Designing a minibinder for a DUF695 domain-containing protein

Target, a DUF695 domain-containing protein from Chitinophagaceae: MKSEKATYVGFEFEVEGYPAIAIINTDLKNVEEQAQYTHSVFIEIMPDQYNEMGHPLEEEHDYLVAVEKEMIAYLESQTNSVHVGHTTVYRRREIIFYTKDPEPVQTFLEHFLSTIERENSFEIESDKEWQNVSAFYELL

Starting binder and first incumbent: MDEVDRAIIQAIYEFAKDHDPSPEILEEALEYVKELRRRMAEAGGRRGRPIAYSAEAFLSAKLKKQ

Predicted structure:
Amino acid sequence: MKSEKATYVGFEFEVEGYPAIAIINTDLKNVEEQAQYTHSVFIEIMPDQYNEMGHPLEEEHDYLVAVEKEMIAYLESQTNSVHVGHTTVYRRREIIFYTKDPEPVQTFLEHFLSTIERENSFEIESDKEWQNVSAFYELL
Amino acid sequence: MDEVDRAIIQAIYEFAKDHDPSPEILEEALEYVKELRRRMAEAGGRRGRPIAYSAEAFLSAKLKKQ
């Protein structure tokens, strides 16, 4: 899988006084490659176990990582999608993909997320210019 | 409303990226992005959160360089 060989970089920032982390796939910084993937996919999962700063405890983090890996495995192999990374912001994990194929991604997420025992939602948006994540890539 | 607020956040980010504004202006920009994010959240919208978070991360990092 492309994400298994990719280099990810972490960014620490602050939202409303709480620490926040973004993990971003640096192999996707090329603008011409980005333009091929026309839609952003944001998946929100609310952890059940978190510390005072809203970050998942170790076991909950392992669960969220396993869920993310399962999504990566399907979306990279069965759709034309790339994994950007995720953010962790007070009591919220957001997993980020871009895709050429919004319809099969939506179908997959509707089924997959219904099996998850955490509060969740997702949103797929047209975003040819990668505006939703471009500021992270500028930090690289 | 959400579309306008998203466009303003993008413009603030592009201004900060393409220019070298003073720390005072960067602080005001960051606070305005946070305010716009809160407004969109109060309206029940989630469409603006990703663009706001990335802009906030960028502005915060740029302020630390000052």
């Amino acid at each position: 899988m492309k994400s298994e060989k990719a280099t990810y970089v972490g960014f620490e920032f602050e939202v409303e006084g709480y620490p926040a982390i973004a993990i971003i796939n640096t192999d996707l910084k090329n603008v011409e490659e980005q333009a091929q993937y026309t839609h952003s996919v944001f998946i929100e999962i609310m952890p059940d176990q978190y510390n005072e700063m809203g970050h998942p405890l170790e076991e909950e983090h392992d669960y969220l990582v396993a869920v993310e890996k399962e999504m990566i495995a399907y979306l990279e192999s069965q759709t034309n999608s790339v994994h950007v990374g995720h953010t962790t912001v007070y009591r919220r994990r957001e997993i980020i993909f871009y895709t050429k194929d919004p319809e099969p991604v939506q179908t997959f997420l509707e089924h997959f997320l219904s099996t998850i025992e955490r509060e969740n939602s997702f949103e797929i948006e047209s975003d040819k210019e990668w505006q939703n994540v471009s500021a992270f890539y500028e930090l690289l | 409303m959400d579309e306008v607020d998203r466009a303003i956040i993008q413009a603030i980010y592009e201004f900060a990226k393409d220019h070298d504004p003073s720390p005072e202006i960067l602080e005001e920009a960051l606070e305005y992005v946070k305010e716009l994010r809160r407004r969109m959240a109060e309206a029940g919208g989630r469409r603006g959160r990703p663009i706001a978070y990335s802009a906030e991360a960028f502005l915060s990092a740029k302020l630390k360089k000052q």

All structures and binding outcomes here come from computed models of the complex, not from measurements.

1. What does R6->T, in the binder's first helix, do to binding? Result: Predicted binding is weaker. R6 hydrogen-bonds to target N132, whereas the mutant cannot be placed reliably on the target. Threonine may lack the reach needed here, but the uncertain model leaves the cause open.

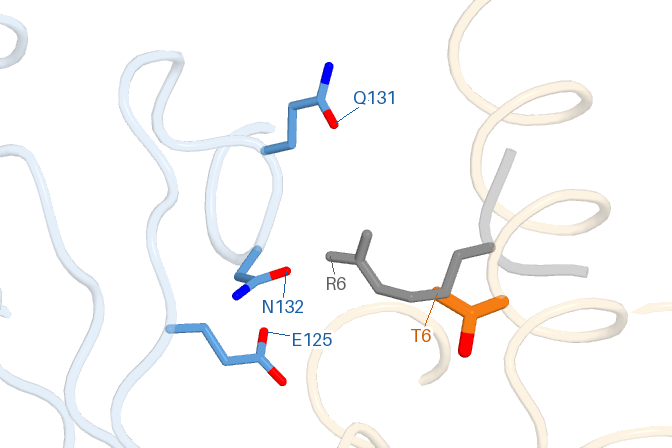
R6->T, with the old side chain gray, the new one orange, and target E125, Q131 and N132 blue. In every panel, a dashed line is a polar contact in that particular model; the text counts only contacts that most of the models share.

2. How does R38->Y, in the second helix, fare? Result: Computed binding goes down. R38 forms a salt bridge with target E16, which neutral tyrosine cannot reproduce. That loss is a plausible cause, though the mutant's placement is too doubtful to show it.

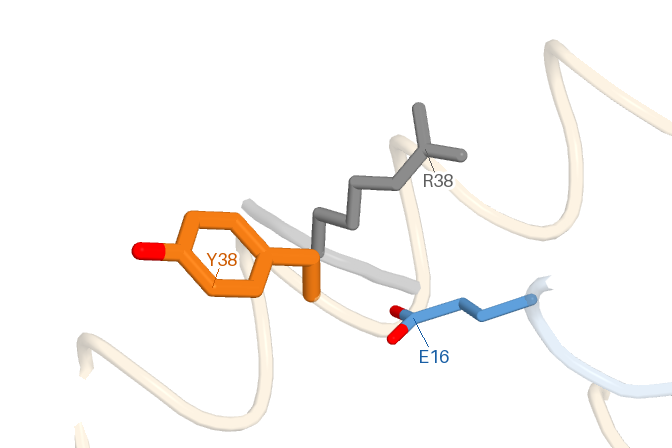
R38->Y beside target E16.

3. And the neighboring mutation, R37->Y? Result: It is predicted to weaken binding. R37 also pairs with target E16, and again no dependable complex emerges. This acidic loop residue seems to prefer positive partners.

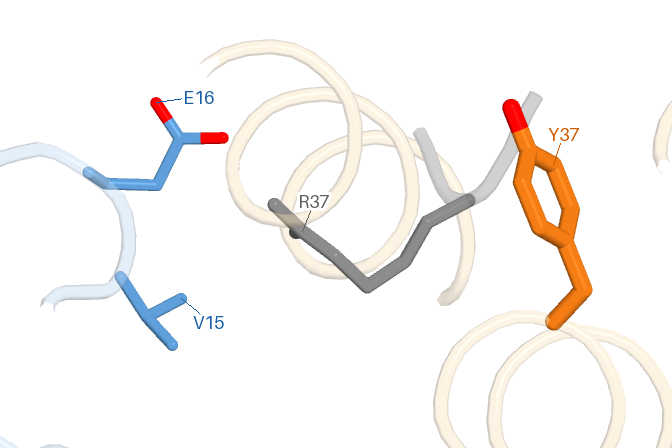
R37->Y near target V15 and E16, with the mutant laid onto the incumbent's pose.

4. What if Y13->F in the first helix comes with P50->L in the third? Result: Predicted binding is much stronger, and this mutant becomes the incumbent. Binder F13 keeps the contact with target A135 and adds E138. Like the proline, L50 rests against target F42 and N132, but it also reaches I96 and V133. Elsewhere, binder Y53 gains target F13, and binder R6 loses its hydrogen bond to N132. Leucine probably fills a hydrophobic hollow more fully, although the two mutations share the credit.

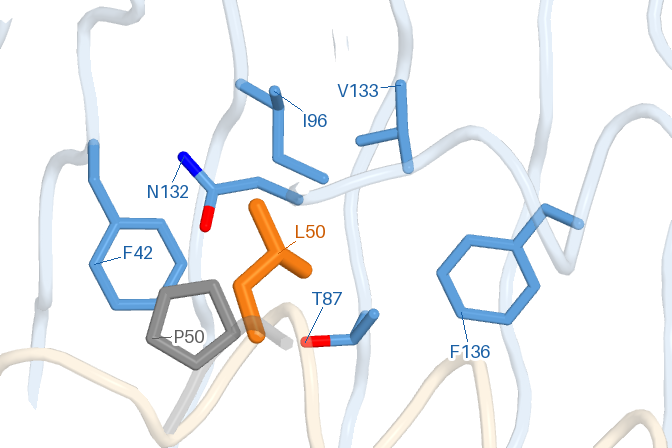
P50->L among target F42, T87, I96, N132, V133 and F136.

5. Does R46->K, in the loop before the binder's third helix, make a difference? Result: Computed binding drops. R46 makes a salt bridge with target E44 and a hydrogen bond to S121, while lysine only leans on target E123. The charge is unchanged, so arginine's broad hydrogen-bonding tip may be what counts.

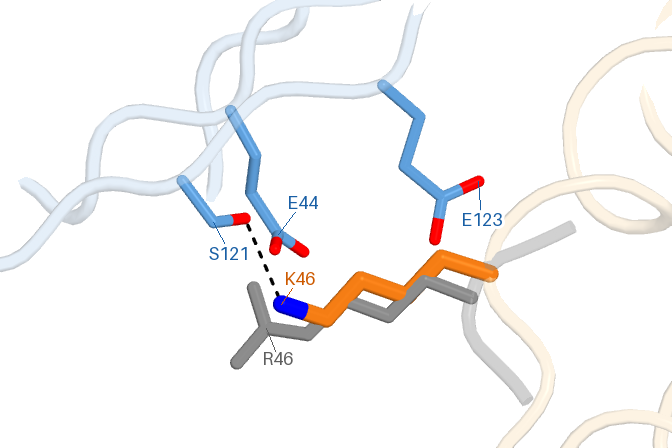
R46->K near target E44, S121 and E123.

6. What follows from L50->S in the third helix? Result: Predicted binding is far weaker. Serine keeps target F42 but gives up I96, N132 and V133. Binder R49 also loses its salt bridge to target E94, and binder S54 its hydrogen bond to the N132 backbone. Taken with the earlier proline, this suggests that the site rewards a sizable nonpolar side chain.

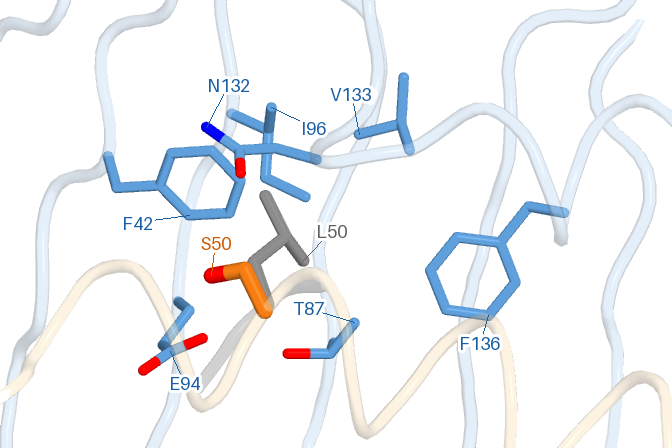
L50->S amid target F42, I96, N132, V133 and F136.

7. How do F13->V and R38->Y, in the first and second helices, work together? Result: The pair is predicted to weaken binding. The smaller V13 still meets target A135 but not E138, and Y38 offers no lasting contact in place of the salt bridge to target E16. New contacts, including a salt bridge from binder K17 to target E138, do not compensate. Either mutation could be responsible.

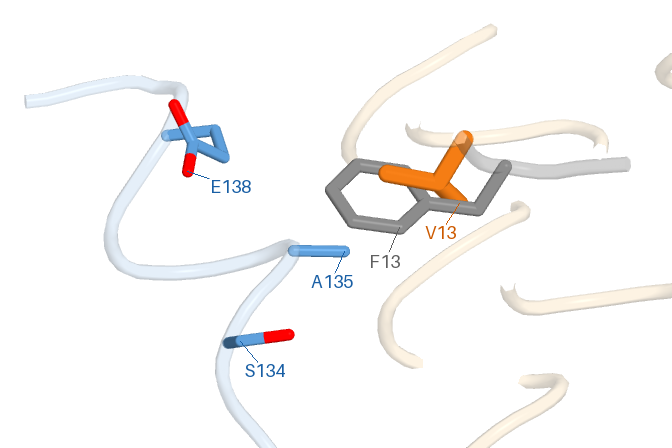
Binder F13->V beside target S134, A135 and E138.

8. What happens when R49->D reverses a charge in the third helix? Result: Computed binding falls sharply. R49 bridges to target E44 and E94 while lying against the like-charged target R92. Aspartate pairs with R92 instead, and nearby packing shifts, with binder L50 losing target N132 and V133. Satisfying the acidic residues appears to matter more than relieving repulsion from R92.

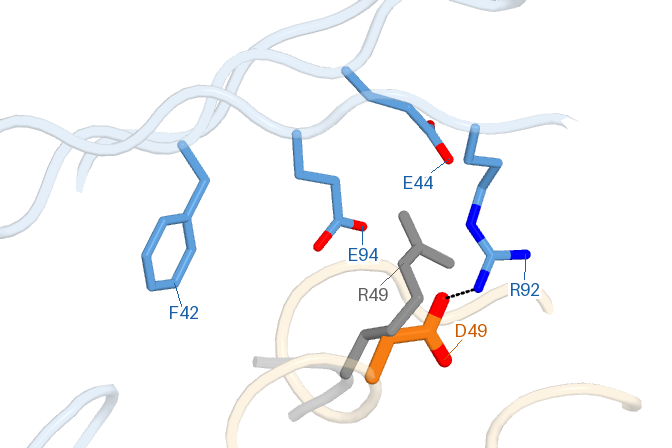
R49->D with target F42, E44, R92 and E94.

9. Where does A55->E, also in the third helix, lead? Result: Predicted binding is weaker. Both side chains merely graze target A135, so direct contacts do not explain the outcome. Binder S54 loses its hydrogen bond to the target N132 backbone, which may signal a small shift.

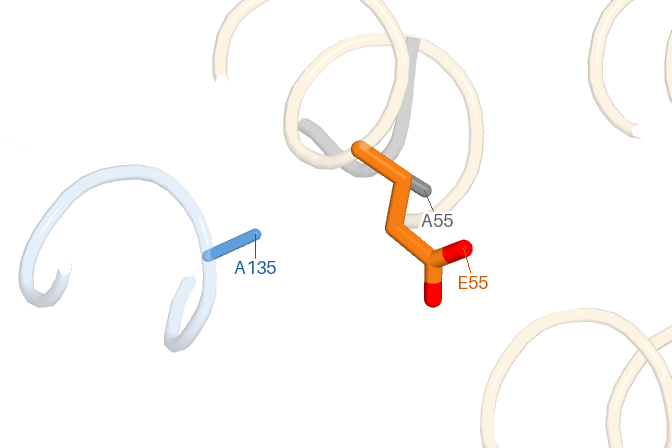
A55->E next to target A135.

10. What about S54->L, one position earlier? Result: It is predicted to weaken binding greatly. S54 sits against target A135 and F136 and hydrogen-bonds to the backbone of N132. With leucine, the model finds no trustworthy arrangement. The helix probably lies too close to the target here to admit a bulky residue.

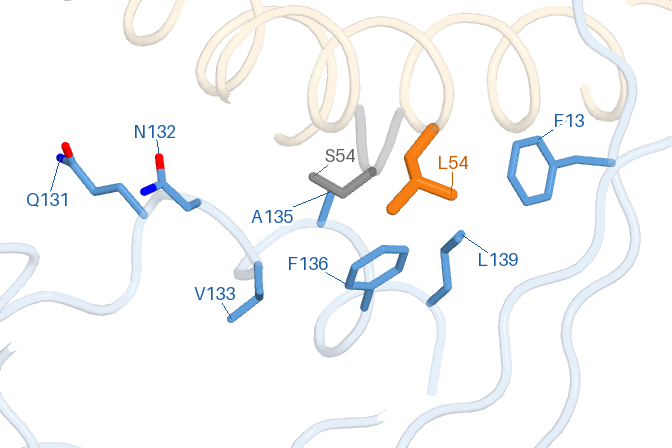
S54->L with nearby target residues, including N132, V133, A135 and F136.

11. How does the third helix take A57->V? Result: Computed binding goes up, and the mutation is carried forward. Alanine touches target F13 and F136; valine keeps both and adds F11. Binder A61 also gains target L139, and binder R38 settles against E16. The extra methyl groups seem to fill spare room in an aromatic patch.

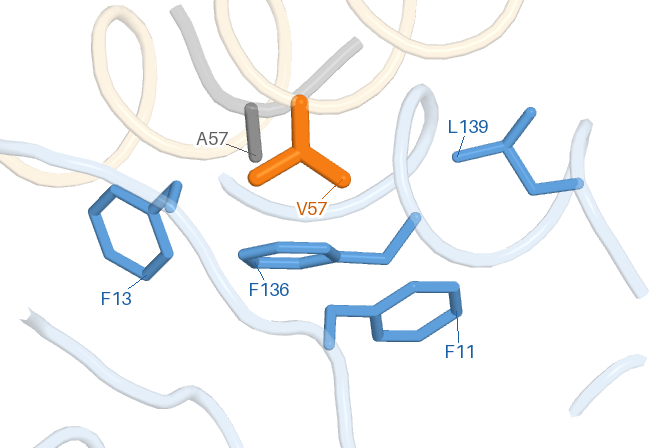
A57->V among target F11, F13, F136 and L139.

12. What is the effect of S60->Q, a turn further along? Result: Predicted binding is much weaker. Serine has no persistent partner on the target, while glutamine hydrogen-bonds to the backbone of target E14. The contacts do not account for the decline, and they show that an added hydrogen bond is no guarantee of improvement.

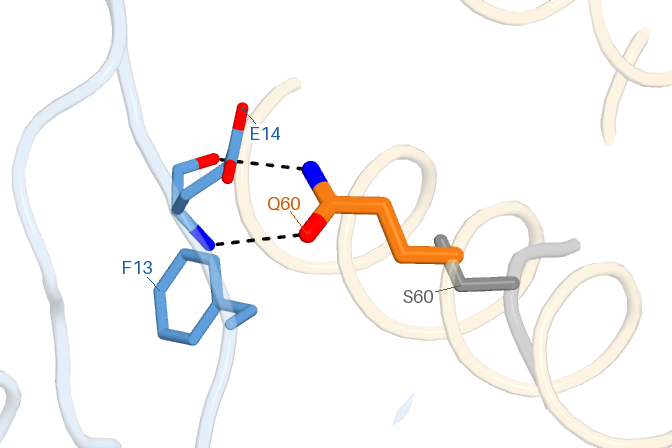
S60->Q beside target F13 and E14.

13. Back at binder position 54, what does S54->A do? Result: It is predicted to strengthen binding, giving a new incumbent. Alanine stays against target A135 and F136 without serine's hydrogen bond to N132, and binder F13 picks up target S134. Given the leucine outcome, small size seems to matter most here, and a methyl group may be easier to bury than a hydroxyl.

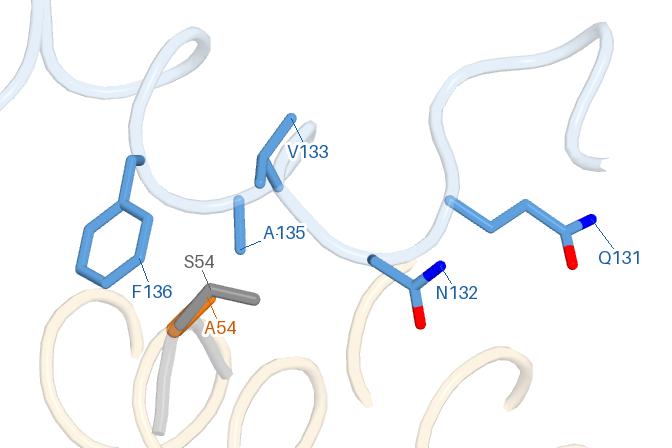
S54->A with target Q131, N132, V133, A135 and F136.

14. What comes of pairing A41->R in the second helix with Y53->L in the third? Result: Computed binding goes down steeply. Unlike alanine, R41 reaches target E16 for a salt bridge, but it sits near the positive target R92, and binder R38 loses its own hold on E16. Y53 covers target F13, V15 and V89, whereas leucine meets only T87 and V89. Competition for E16 and the missing ring could both contribute.

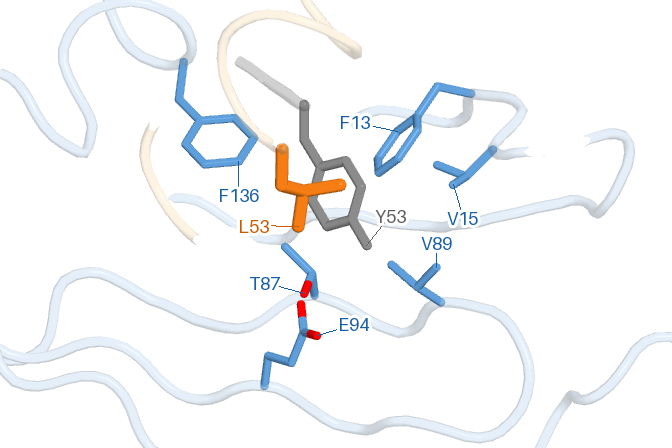
Y53->L among target F13, V15, T87, V89, E94 and F136.

15. Does F58->Y, in the third helix, shift the balance? Result: Predicted binding is essentially unchanged, and the incumbent keeps F58. Either ring lies against target E138 and L139, so the added hydroxyl appears to be tolerated without contributing much.

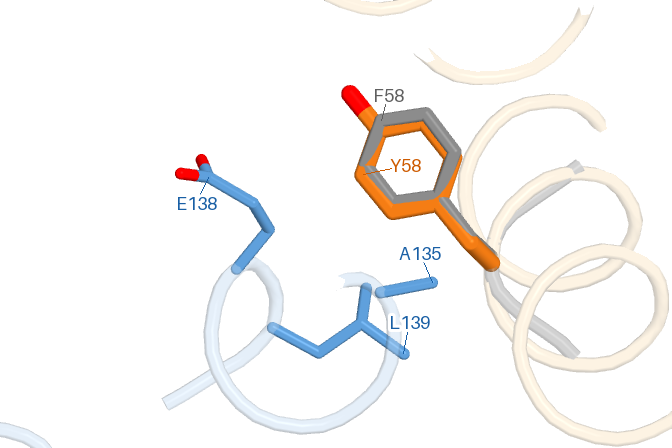
F58->Y near target A135, E138 and L139.

16. How about F58->K with A61->Y in the same helix? Result: Together they are predicted to weaken binding substantially. Lysine loses the ring's contact with target E138 and only brushes L139, while Y61 fails to keep alanine's contact with L139. Binder K17 gains a salt bridge to target E138, but binder E14 comes near that same negative charge. Uncovering the hydrophobic L139 is a likely cost, though neither mutation is tested alone.

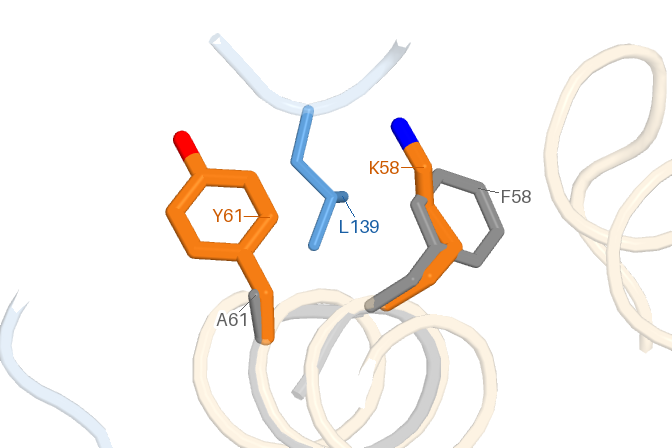
F58->K and A61->Y near target L139, with the old binder laid onto the new pose.

17. What do E27->R in the second helix and R49->I in the third bring? Result: Computed binding declines. Position 27 makes no regular contact with the target in either form. Isoleucine gives up R49's salt bridges to target E44 and E94 and its contact with R92. That makes R49->I the likelier cause, in line with the aspartate mutant, but its effect is not isolated.

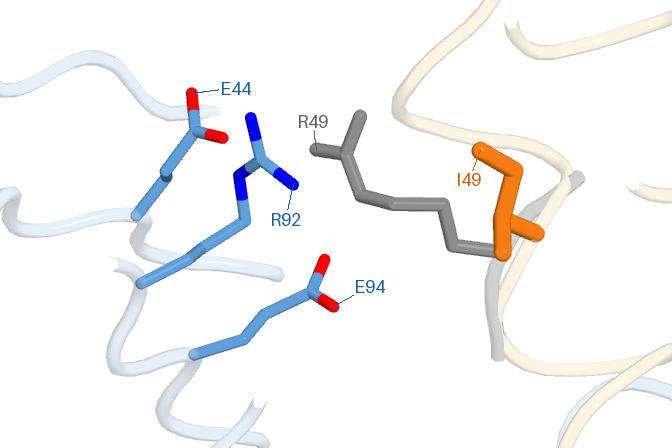
R49->I with target E44, R92 and E94.

18. And if Y53->L comes with R6->Q in the first helix? Result: Predicted binding is far weaker. In this incumbent R6 forms a salt bridge with target E125, which glutamine loses. L53 touches target F13 and T87 but not V15 or V89, while binder R47 lets go of target E123 and binder L50 of V133. Both mutants carrying Y53->L fare badly, hinting that the broad ring matters, although each has a second mutation.

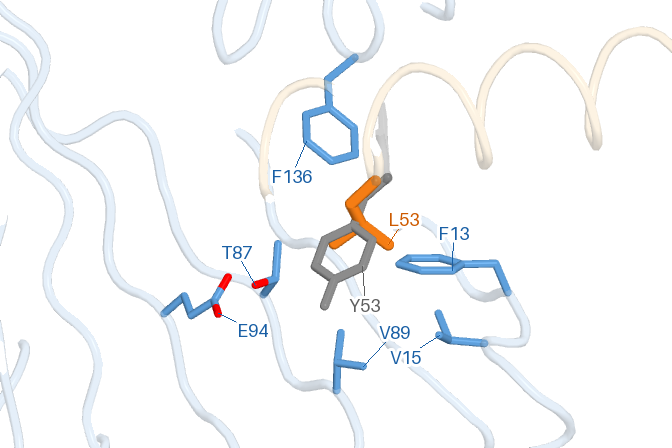
Y53->L shown with target F13, V15, T87, V89, E94 and F136.

The best design overall is mutant 13, which carries Y13->F, P50->L, S54->A and A57->V. Its interface is modelled with confidence, and its predicted binding is much stronger than that of the starting binder.

Final binder: MDEVDRAIIQAIFEFAKDHDPSPEILEEALEYVKELRRRMAEAGGRRGRLIAYAAEVFLSAKLKKQ

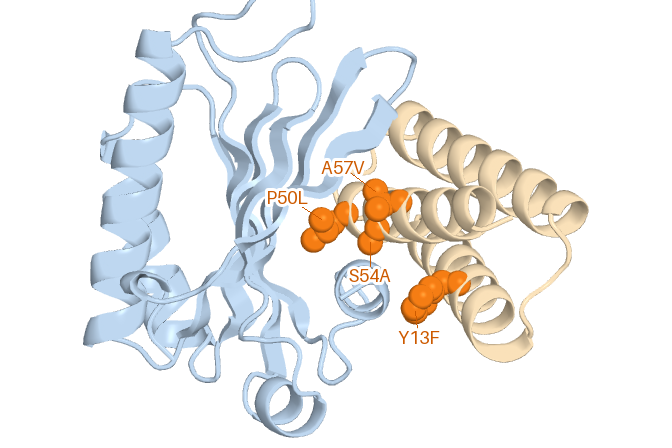
The final complex, with the target pale blue, the binder pale orange and the side chains that differ from the start as orange spheres.

For this target, the predictions favor a helix whose largely nonpolar face matches the available space. On the binder, that means leucine at 50 for the hollow around target F42, I96 and V133, a small alanine at 54 against A135 and F136, and valine at 57 against F11, F13 and F136. Aromatic rings appear to suit position 53, over target F13, V15 and V89, and position 58, where phenylalanine or tyrosine joins binder A61 in covering target L139. From the first helix, binder F13 extends this surface over target S134, A135 and E138.

Around that core, the predictions favor arginines facing the target's acidic residues: binder R37 and R38 at E16, R49 at E44 and E94, R47 at E123 and R6 at E125. They also prefer arginine to lysine at 46. They argue against trading away the salt bridges at 37, 38 and 49, placing a small polar residue at 50 or a bulky one at 54, and introducing glutamate at 55 or glutamine at 60.